# A nanobody against a putative Se/S carrier-like domain

The target is a putative Se/S carrier protein-like domain-containing protein from Eubacteriales, possibly represented here by a single domain. The binder is a 125-residue nanobody.

Target sequence: MEYYYAGVEIRSHAFILERRLKDEGIKCEITYMPRELMTDLCNLGVRFQHENLRKAIDIIRHLGLPGCKLYKEVVTPDRLYYYDIHV

Starting nanobody: QVQLVESGGGLVQAGGSLRLSCAASGRTSSLKHMGWFRQAPGKEREFVAAINLIGGRTYYADSVKGRFTISRDNAKNTVYLQMNSLKPEDTAVYYCAASNPIIVGATRPEDYDYWGQGTQVTVSS

This is the structural model for those sequences.
């Protein structure tokens, strides 16, 4: 199961993004960002699954939330990786 | 596709300081994790320090905590290793390493995709 995290700089933007994704039928949840992805400005985001990736990218680009960053979580037997996804 | 070039190595007295630099070139915008390893003659390459380029979180081997500081200059695509209170046992070739993804717990050489050619640090007693 592949998960994606969209981090935001302003906490209220996480709720805006979650609502918009859910309005478009995308399963997602508000969550604290993984510790390795946190910055001084961002510790909250939205988590969703791969099956909705293209649609979610389109929504994120349309909203234009400042500083929004998208990451792919990859889990292997012995390591956890996060890859930057361009939006 | 990424090249890493270390500099700043040399000979220094025990108790002294030295600053290593690692300049990245090529497709550097995708790099998210950079670190330093070292290898003394007859020993395996060992982890020294690493930095997460997203949030700036740093990691250190126990043997260097409190003495070494890793930092970055994103504008120059450069990572630094400030080495203070140097000891003869810090003598080694120091290698810069980098990876595209953020790697949780990235203390193993196999966690890194790109490597520099190394710079010699020699600490005299």
């Amino acid at each position: 199961m592949e998960y994606y995290y969209a981090g935001v700089e302003i906490r209220s933007h996480a709720f805006i993004l979650e609502r918009r994704l859910k309005d478009e039928g995308i399963k997602c949840e508000i969550t604290y960002m993984p510790r390795e992805l946190m910055t001084d400005l961002c510790n909250l985001g939205v988590r969703f699954q791969h099956e909705n990736l293209r649609k979610a990218i389109d929504i994120i680009r349309h909203l234009g939330l400042p500083g929004c960053k998208l990451y792919k979580e990859v889990v292997t037997p012995d390591r956890l990786y996060y890859y930057d996804i361009h939006v | 596709q990424v090249q890493l070039v270390e500099s700043g190595g040399g000979l220094v007295q025990a108790g002294g300081s030295l600053r290593l630099s690692c300049a990245a070139s090529g497709r550097t915008s995708s790099l998210k994790h950079m670190g330093w390893f070292r290898q003394a003659p007859g020993k395996e390459r060992e982890f020294v320090a690493a930095i997460n380029l997203i949030g700036g979180r740093t990691y250190y081997a126990d043997s260097v905590k409190g003495r070494f500081t890793i930092s970055r200059d994103n504008a120059k695509n450069t990572v630094y290793l400030q080495m203070n209170s140097l000891k003869p046992e810090d003598t080694a070739v120091y290698y810069c390493a980098a990876s595209n993804p953020i790697i949780v717990g990235a203390t193993r050489p196999e966690d890194y995709d790109y490597w520099g050619q190394g710079t010699q640090v020699t600490v005299s007693s």

Numbering runs sequentially along each chain and follows no antibody scheme. All structures and binding outcomes described here are computed, and none has been measured.

The target's site has two parts. Helical Arg35, Glu36 and Leu37, the loop residues Met38 and Thr39, and Tyr71 on a strand form one. The other runs from Asp78 along the strand Arg79 to Asp84, which carries three tyrosines.

The nanobody's CDR2 loop meets the first part through Asn52, Ile54 and Arg57. CDR3 follows the strand, with Ile102 and Val104 making backbone hydrogen bonds to target Tyr82 and Leu80. In CDR1, Lys32 reaches target Asp84. Every swap below is in the nanobody, and each variant is built on and compared with the current lead, initially the starting design.

## Arg57Tyr/Thr107Gln

The binder is altered by Arg57Tyr/Thr107Gln, and its predicted grip loosens. In the lead, Arg57 rests against target Arg35 despite their like charges, while Thr107 grazes target Arg79. Removing the apparent repulsion might seem helpful, but the variant has no reliable pose to show what either swap does.

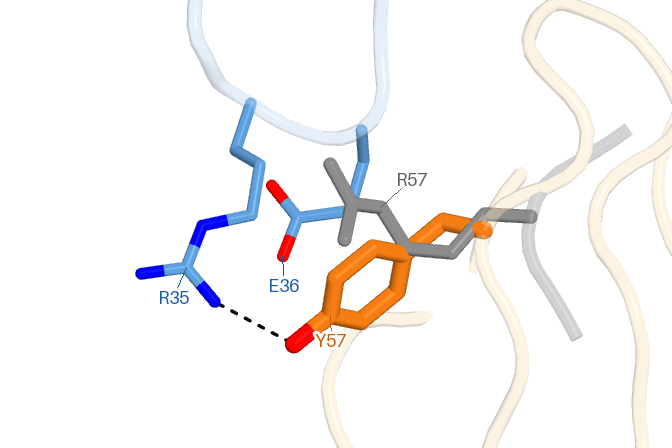
Arg57Tyr near target Arg35 and Glu36, with the old side chain in gray, the new one in orange and target residues in blue. Dashes in these pictures mark polar contacts in a single prediction; only those that persist from model to model count as bonds in the text.

## Lys32Arg/His33Gly

The model finds that Lys32Arg/His33Gly leaves the interface about as strong as before. Arginine keeps the lysine's salt bridge to target Asp84, and neither residue at position 33 holds a steady contact. Ile54 slips off target Tyr71. The starting design remains the lead.

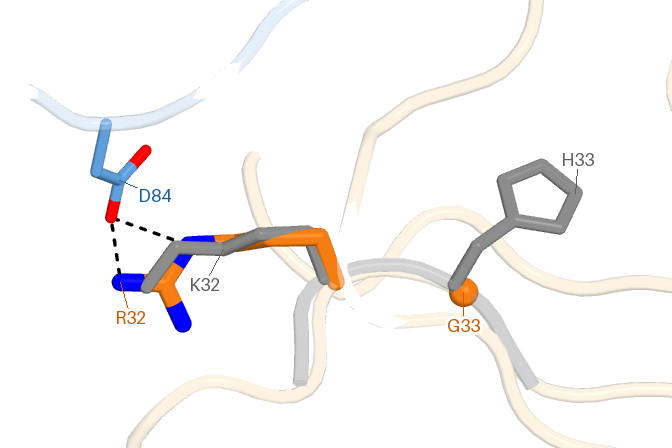
Lys32Arg/His33Gly, shown with target Asp84.

## Arg57Asn/Asp111Tyr

After Arg57Asn/Asp111Tyr, predicted binding is reduced. The swaps replace the arginine lying against target Arg35 and the carboxylate that pairs with target Arg79. Losing that salt bridge is a plausible cost, although the new placement is too uncertain to confirm it.

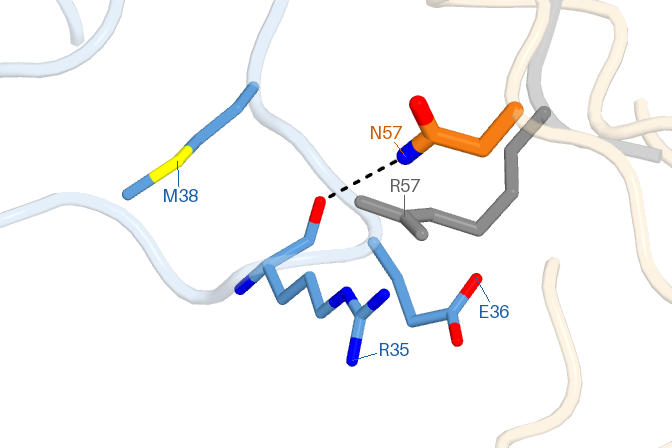
Arg57Asn beside target Arg35, Glu36 and Met38.

## Val104Ile/Asp111Gln

With Val104Ile/Asp111Gln, the modelled grip slackens greatly. Val104 nestles among target Glu36, Leu80 and Tyr82, where an extra methyl group may not fit. Glutamine also lacks the charge that Asp111 offers target Arg79. No dependable pose emerges, and either swap could be responsible.

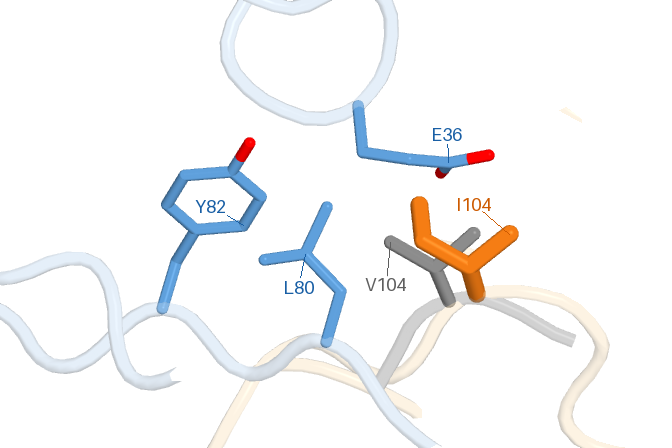
Val104Ile among target Glu36, Leu80 and Tyr82.

## Lys32Asn/Ile54Leu/Gly55Ser

The model indicates that Lys32Asn/Ile54Leu/Gly55Ser strengthens the interface. Leu54 keeps the isoleucine's contacts with target Leu37 and Tyr71 and adds Thr39, suggesting that its different branching suits this patch. Ser55, like the glycine, makes only glancing contacts, and Asn32 gives up the salt bridge to target Asp84.

CDR3 adjusts too. The Ala106 backbone gains a hydrogen bond to target Arg79, and Asp111 gains one to target Tyr81, while Ile102 and Asp111 lose some packing. The three swaps go forward together as the current lead.

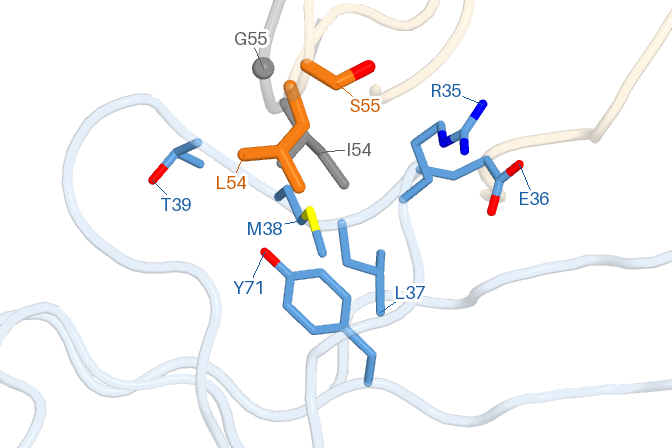
Ile54Leu/Gly55Ser with target Arg35 through Thr39 and Tyr71.

## Ile103Lys/Ala106Ile

Binding after Ile103Lys/Ala106Ile is predicted to fall sharply. Ile103 lies against the ring of target Tyr81, and the Ala106 backbone bonds to target Arg79. The variant cannot be placed with confidence, but a new positive charge and added bulk near that arginine could both be unwelcome.

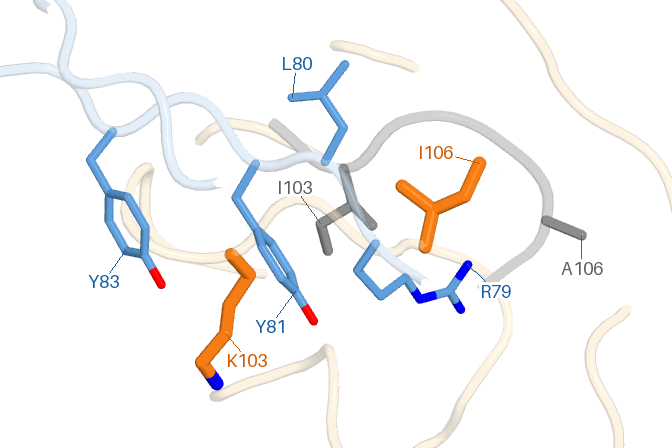
Ile103Lys/Ala106Ile superposed on the earlier design's pose, with target Arg79, Leu80, Tyr81 and Tyr83.

## Arg57Ser/Ile102Gly/Ala106Ser

Altered by Arg57Ser/Ile102Gly/Ala106Ser, the binder has a far looser predicted hold and no settled pose. Glycine could still make the backbone bond from position 102 to target Tyr82, but its flexibility may unsettle the pairing. Arg57's contact with target Arg35 is given up as well, so the cause is unresolved.

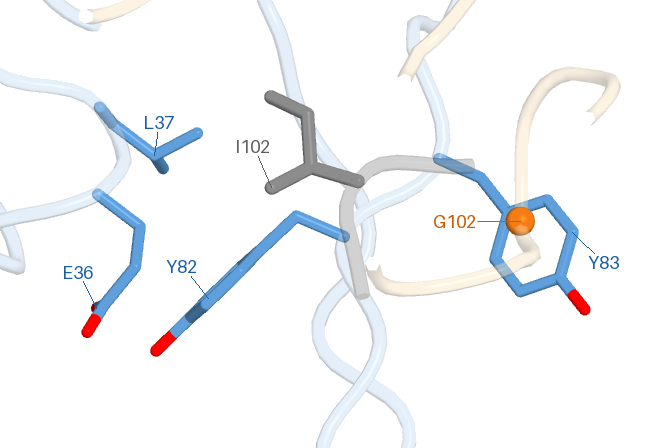
Ile102Gly overlaid on the earlier design's pose, with target Glu36, Leu37, Tyr82 and Tyr83.

## Asn52Val/Ile102Pro

In the model, Asn52Val/Ile102Pro severely weakens the interface. Valine cannot reproduce the hydrogen bond from the Asn52 side chain to the backbone of target Glu36. Proline has no amide hydrogen and restricts the chain where it pairs with target Tyr82. Both are likely liabilities, though no trustworthy structure is available to check.

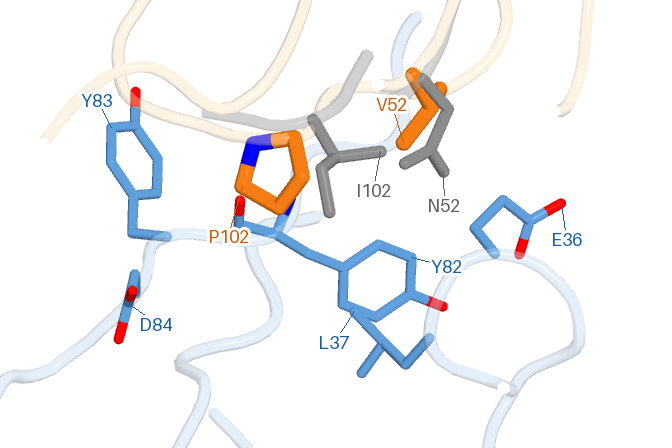
Asn52Val/Ile102Pro laid onto the earlier design's pose, near target Glu36, Leu37 and Tyr82 through Asp84.

## Ser55Thr/Pro101Leu/Asp111Leu

Following Ser55Thr/Pro101Leu/Asp111Leu, expected binding is much reduced, and the pose is uncertain. Ser55 only brushes the target, but Pro101 sits against target Tyr81 and Tyr83 and probably stiffens CDR3. Leucine at 111 can form neither the salt bridge to target Arg79 nor the hydrogen bond to Tyr81.

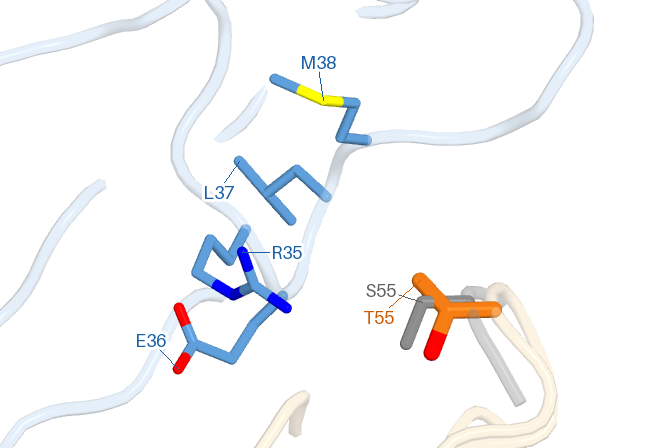
Ser55Thr beside target Arg35 through Met38.

## Arg108Glu/Asp111Val

The swaps Arg108Glu/Asp111Val loosen the computed grip. Arg108 bridges to target Asp78 while lying against like-charged Arg79. Glu108 holds no steady contact, perhaps because Asp78 repels it. Val111 leans on target Arg79 but loses the aspartate's polar bonds. Ile102 regains its packing with target Tyr82, which evidently does not compensate.

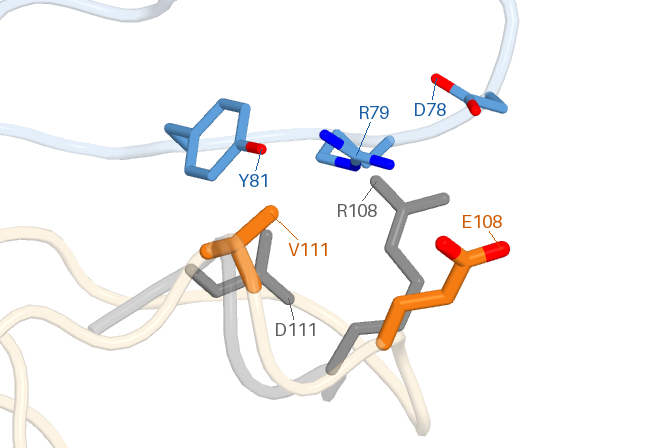
Arg108Glu/Asp111Val with target Asp78, Arg79 and Tyr81.

## Ile102Leu/Asp111Ser

The model predicts a much weaker interface for Ile102Leu/Asp111Ser, with no convincing pose. Leucine lacks the β-branching that may help Ile102 stay extended against target Tyr82. Serine is shorter than aspartate and cannot form its salt bridge to target Arg79.

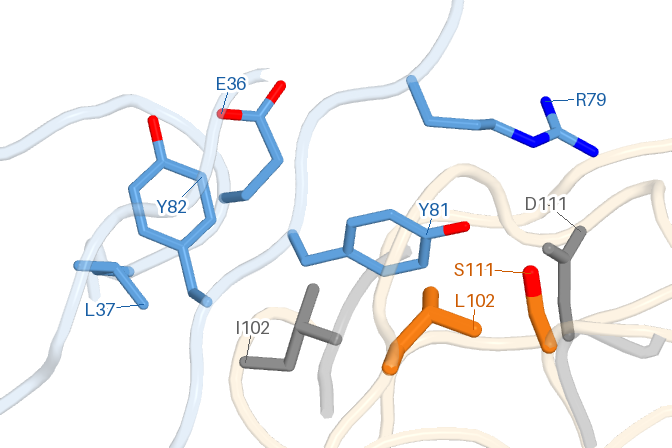
Ile102Leu/Asp111Ser placed on the earlier design's pose, with target Glu36, Leu37, Arg79, Tyr81 and Tyr82.

## His33Thr/Thr107Asp

After His33Thr/Thr107Asp, predicted binding is greatly improved. Thr107 only grazes target Arg79, whereas Asp107 forms a salt bridge with it, taking over from Asp111. Ala106 loses its bond to the same arginine. Meanwhile Arg57 gains a salt bridge to target Glu36, Arg108 hydrogen-bonds to target Tyr81, and Ile102 settles against target Tyr82.

The new carboxylate is the most evident explanation. Position 33 has no steady contact before or after, but an indirect contribution cannot be excluded. Both swaps enter the current lead.

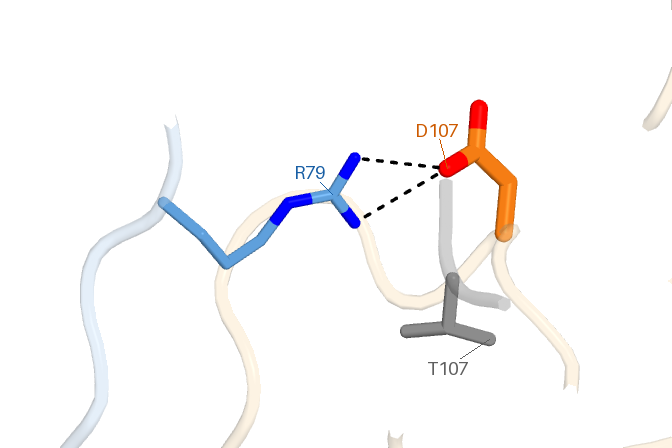
Thr107Asp beside target Arg79.

## Asn32Arg/Asn100Lys

The binder receives Asn32Arg/Asn100Lys, and its modelled grip tightens. Arg32 restores the salt bridge to target Asp84, which asparagine hardly reaches. Lys100 loses a faint contact with target Tyr83 and makes no lasting replacement. The recovered ion pair probably helps, though it is not tested alone. This variant becomes the current lead.

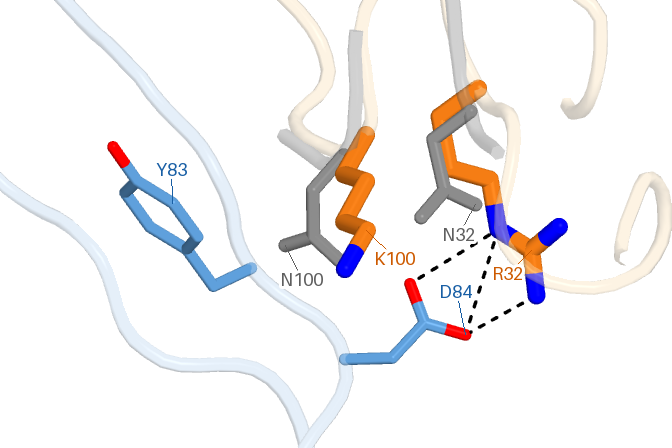
Asn32Arg/Asn100Lys with target Tyr83 and Asp84.

## Ser55His/Arg57Ser

According to the model, Ser55His/Arg57Ser greatly weakens the interface. His55 keeps the contact that Ser55 now makes with target Glu36 and adds hydrogen bonds to the backbone of Arg35 and Glu36. However, Ser57 loses the Glu36 salt bridge and scarcely reaches Arg35, while Leu54 leaves target Tyr71. The new bonds apparently cannot offset these losses.

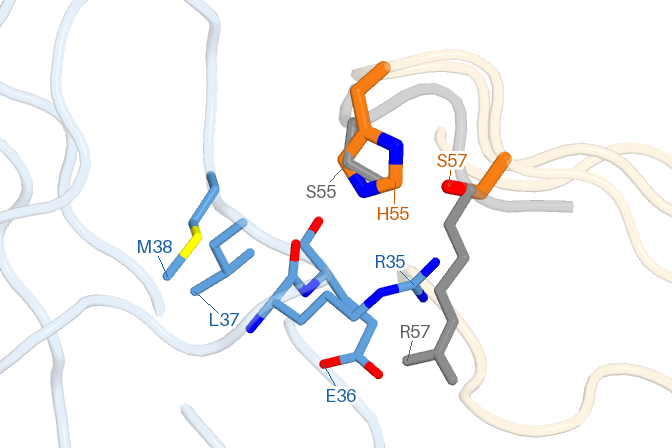
Ser55His/Arg57Ser with target Arg35 through Met38.

## Gly105Ser/Arg108Tyr

Binding after Gly105Ser/Arg108Tyr is predicted to decline. Position 105 skims target Arg79 either way. Tyr108 still lies against that arginine but loses the salt bridge to target Asp78 and the hydrogen bond to Tyr81. Asp107's salt bridge also disappears, along with packing by Ser55 and Ile103, suggesting a disturbance beyond the swapped residues.

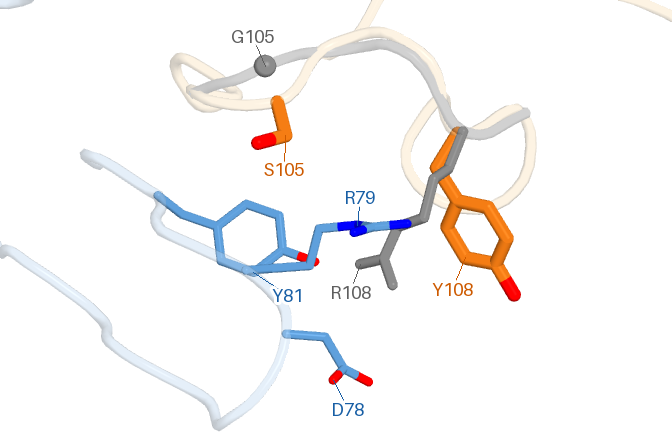
Gly105Ser/Arg108Tyr with target Asp78, Arg79 and Tyr81.

## Pro101Ala/Asp111Lys

With Pro101Ala/Asp111Lys, the predicted hold becomes far looser. Proline spans target Tyr81 and Tyr83, but alanine reaches only Tyr83. Lys111 touches target Tyr81 without the aspartate's hydrogen bond and brings positive charge near target Arg79, from which Ile103 withdraws.

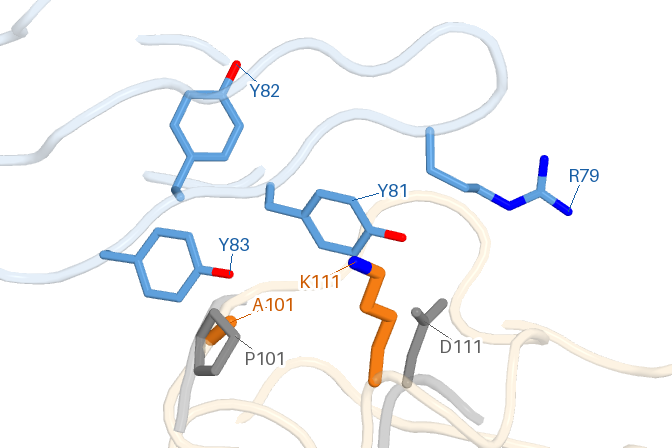
Pro101Ala/Asp111Lys with target Arg79 and Tyr81 through Tyr83.

## Arg32His/Leu54Ala/Pro101Ala

The model gives Arg32His/Leu54Ala/Pro101Ala a much weaker interface. His32, shorter and mostly uncharged, touches target Asp84 without a salt bridge. Ala54 abandons target Leu37 and Tyr71 and only brushes Thr39, and Ala101 again misses target Tyr81. Ser55 and Val104 also lose packing. All three loops give up contact, so the cost may be shared.

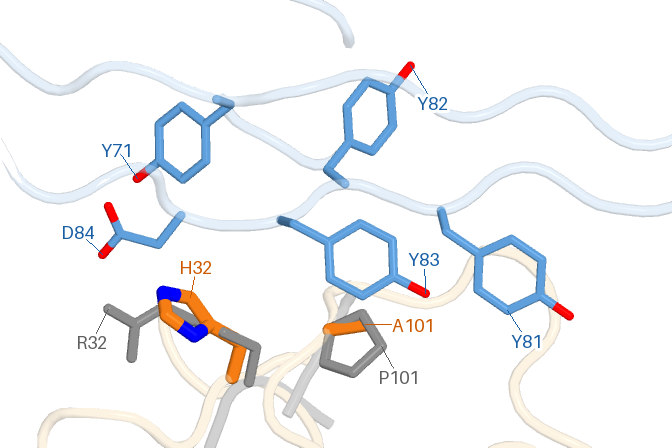
Arg32His/Pro101Ala with target Tyr71 and Tyr81 through Asp84.

## Asn52Leu/Asp111Met

After Asn52Leu/Asp111Met, computed binding is reduced. Leu52 rests on target Glu36 in place of a hydrogen bond to its backbone, and Met111 trades the bond to target Tyr81 for contact with Arg79. Gly105 gains a backbone bond to that arginine, but Leu54 and Ile102 lose packing. Nonpolar contact seems a poor substitute for the two polar anchors.

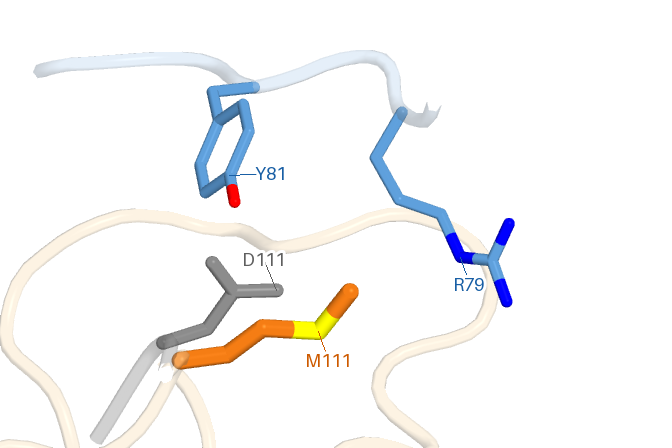
Asp111Met near target Arg79 and Tyr81.

## Leu54Asp/Arg57Leu

The binder is altered by Leu54Asp/Arg57Leu, and its expected grip loosens. Asp54 loses target Leu37 and only skims Thr39 and Tyr71, as might be expected of a short, charged group on a largely nonpolar patch. Leu57 touches target Arg35 and Glu36 but cannot form the salt bridge, and Ser55 loses its hold on Glu36.

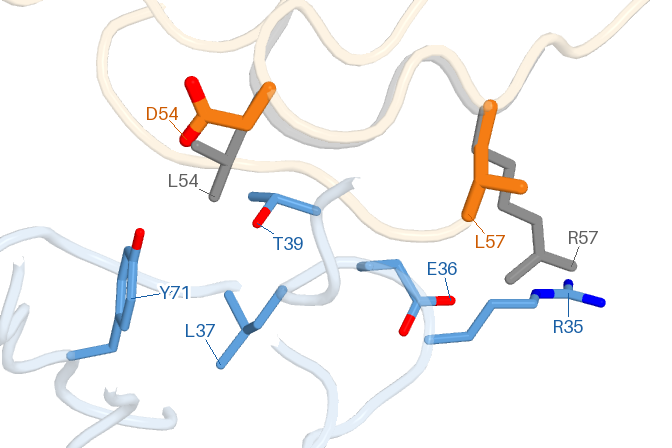
Leu54Asp/Arg57Leu with target Arg35, Glu36, Leu37, Thr39 and Tyr71.

## The resulting design

The best design carries Lys32Arg/His33Thr/Ile54Leu/Gly55Ser/Asn100Lys/Thr107Asp. It is predicted to bind far better than the start, with a confidently modelled interface.

Final nanobody: QVQLVESGGGLVQAGGSLRLSCAASGRTSSLRTMGWFRQAPGKEREFVAAINLLSGRTYYADSVKGRFTISRDNAKNTVYLQMNSLKPEDTAVYYCAASKPIIVGADRPEDYDYWGQGTQVTVSS

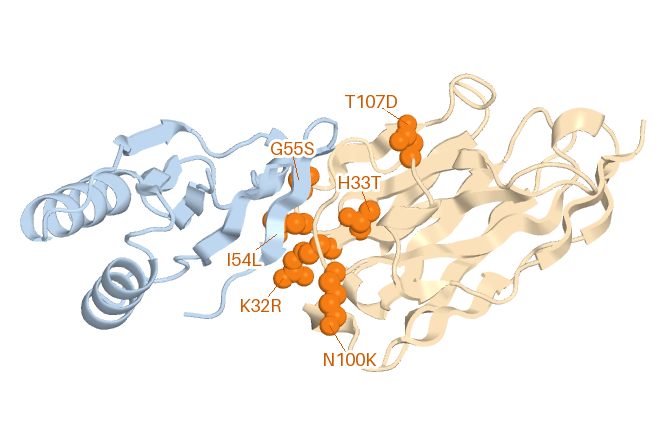
The whole final complex, with the target in pale blue, the binder in pale orange and side chains that differ from the start as orange spheres.

## What the target wants

The predictions favor a CDR3 that pairs its backbone with the target strand through Ile102 and Val104. Compact nonpolar side chains at binder positions 101 to 104, led by proline, cover the target's tyrosines and Leu80. In CDR2, Leu54 suits the patch of target Leu37, Thr39 and Tyr71, with Asn52 bonding to the Glu36 backbone and a small serine at 55.

Around this core, the predictions favor matched charges: binder Arg32 with target Asp84, Arg57 with Glu36, Arg108 with Asp78, and Asp107 with Arg79. Binder Asp111 adds a hydrogen bond to target Tyr81.

They disfavor altering binder residues 101 to 104, shrinking or charging position 54, and replacing Asn52 or Asp111 with nonpolar groups. They also argue against removing Arg57 or Arg108 merely because each lies near a target arginine, since both also reach an acidic partner. Every variant combines several swaps, so these preferences for individual positions remain inferences.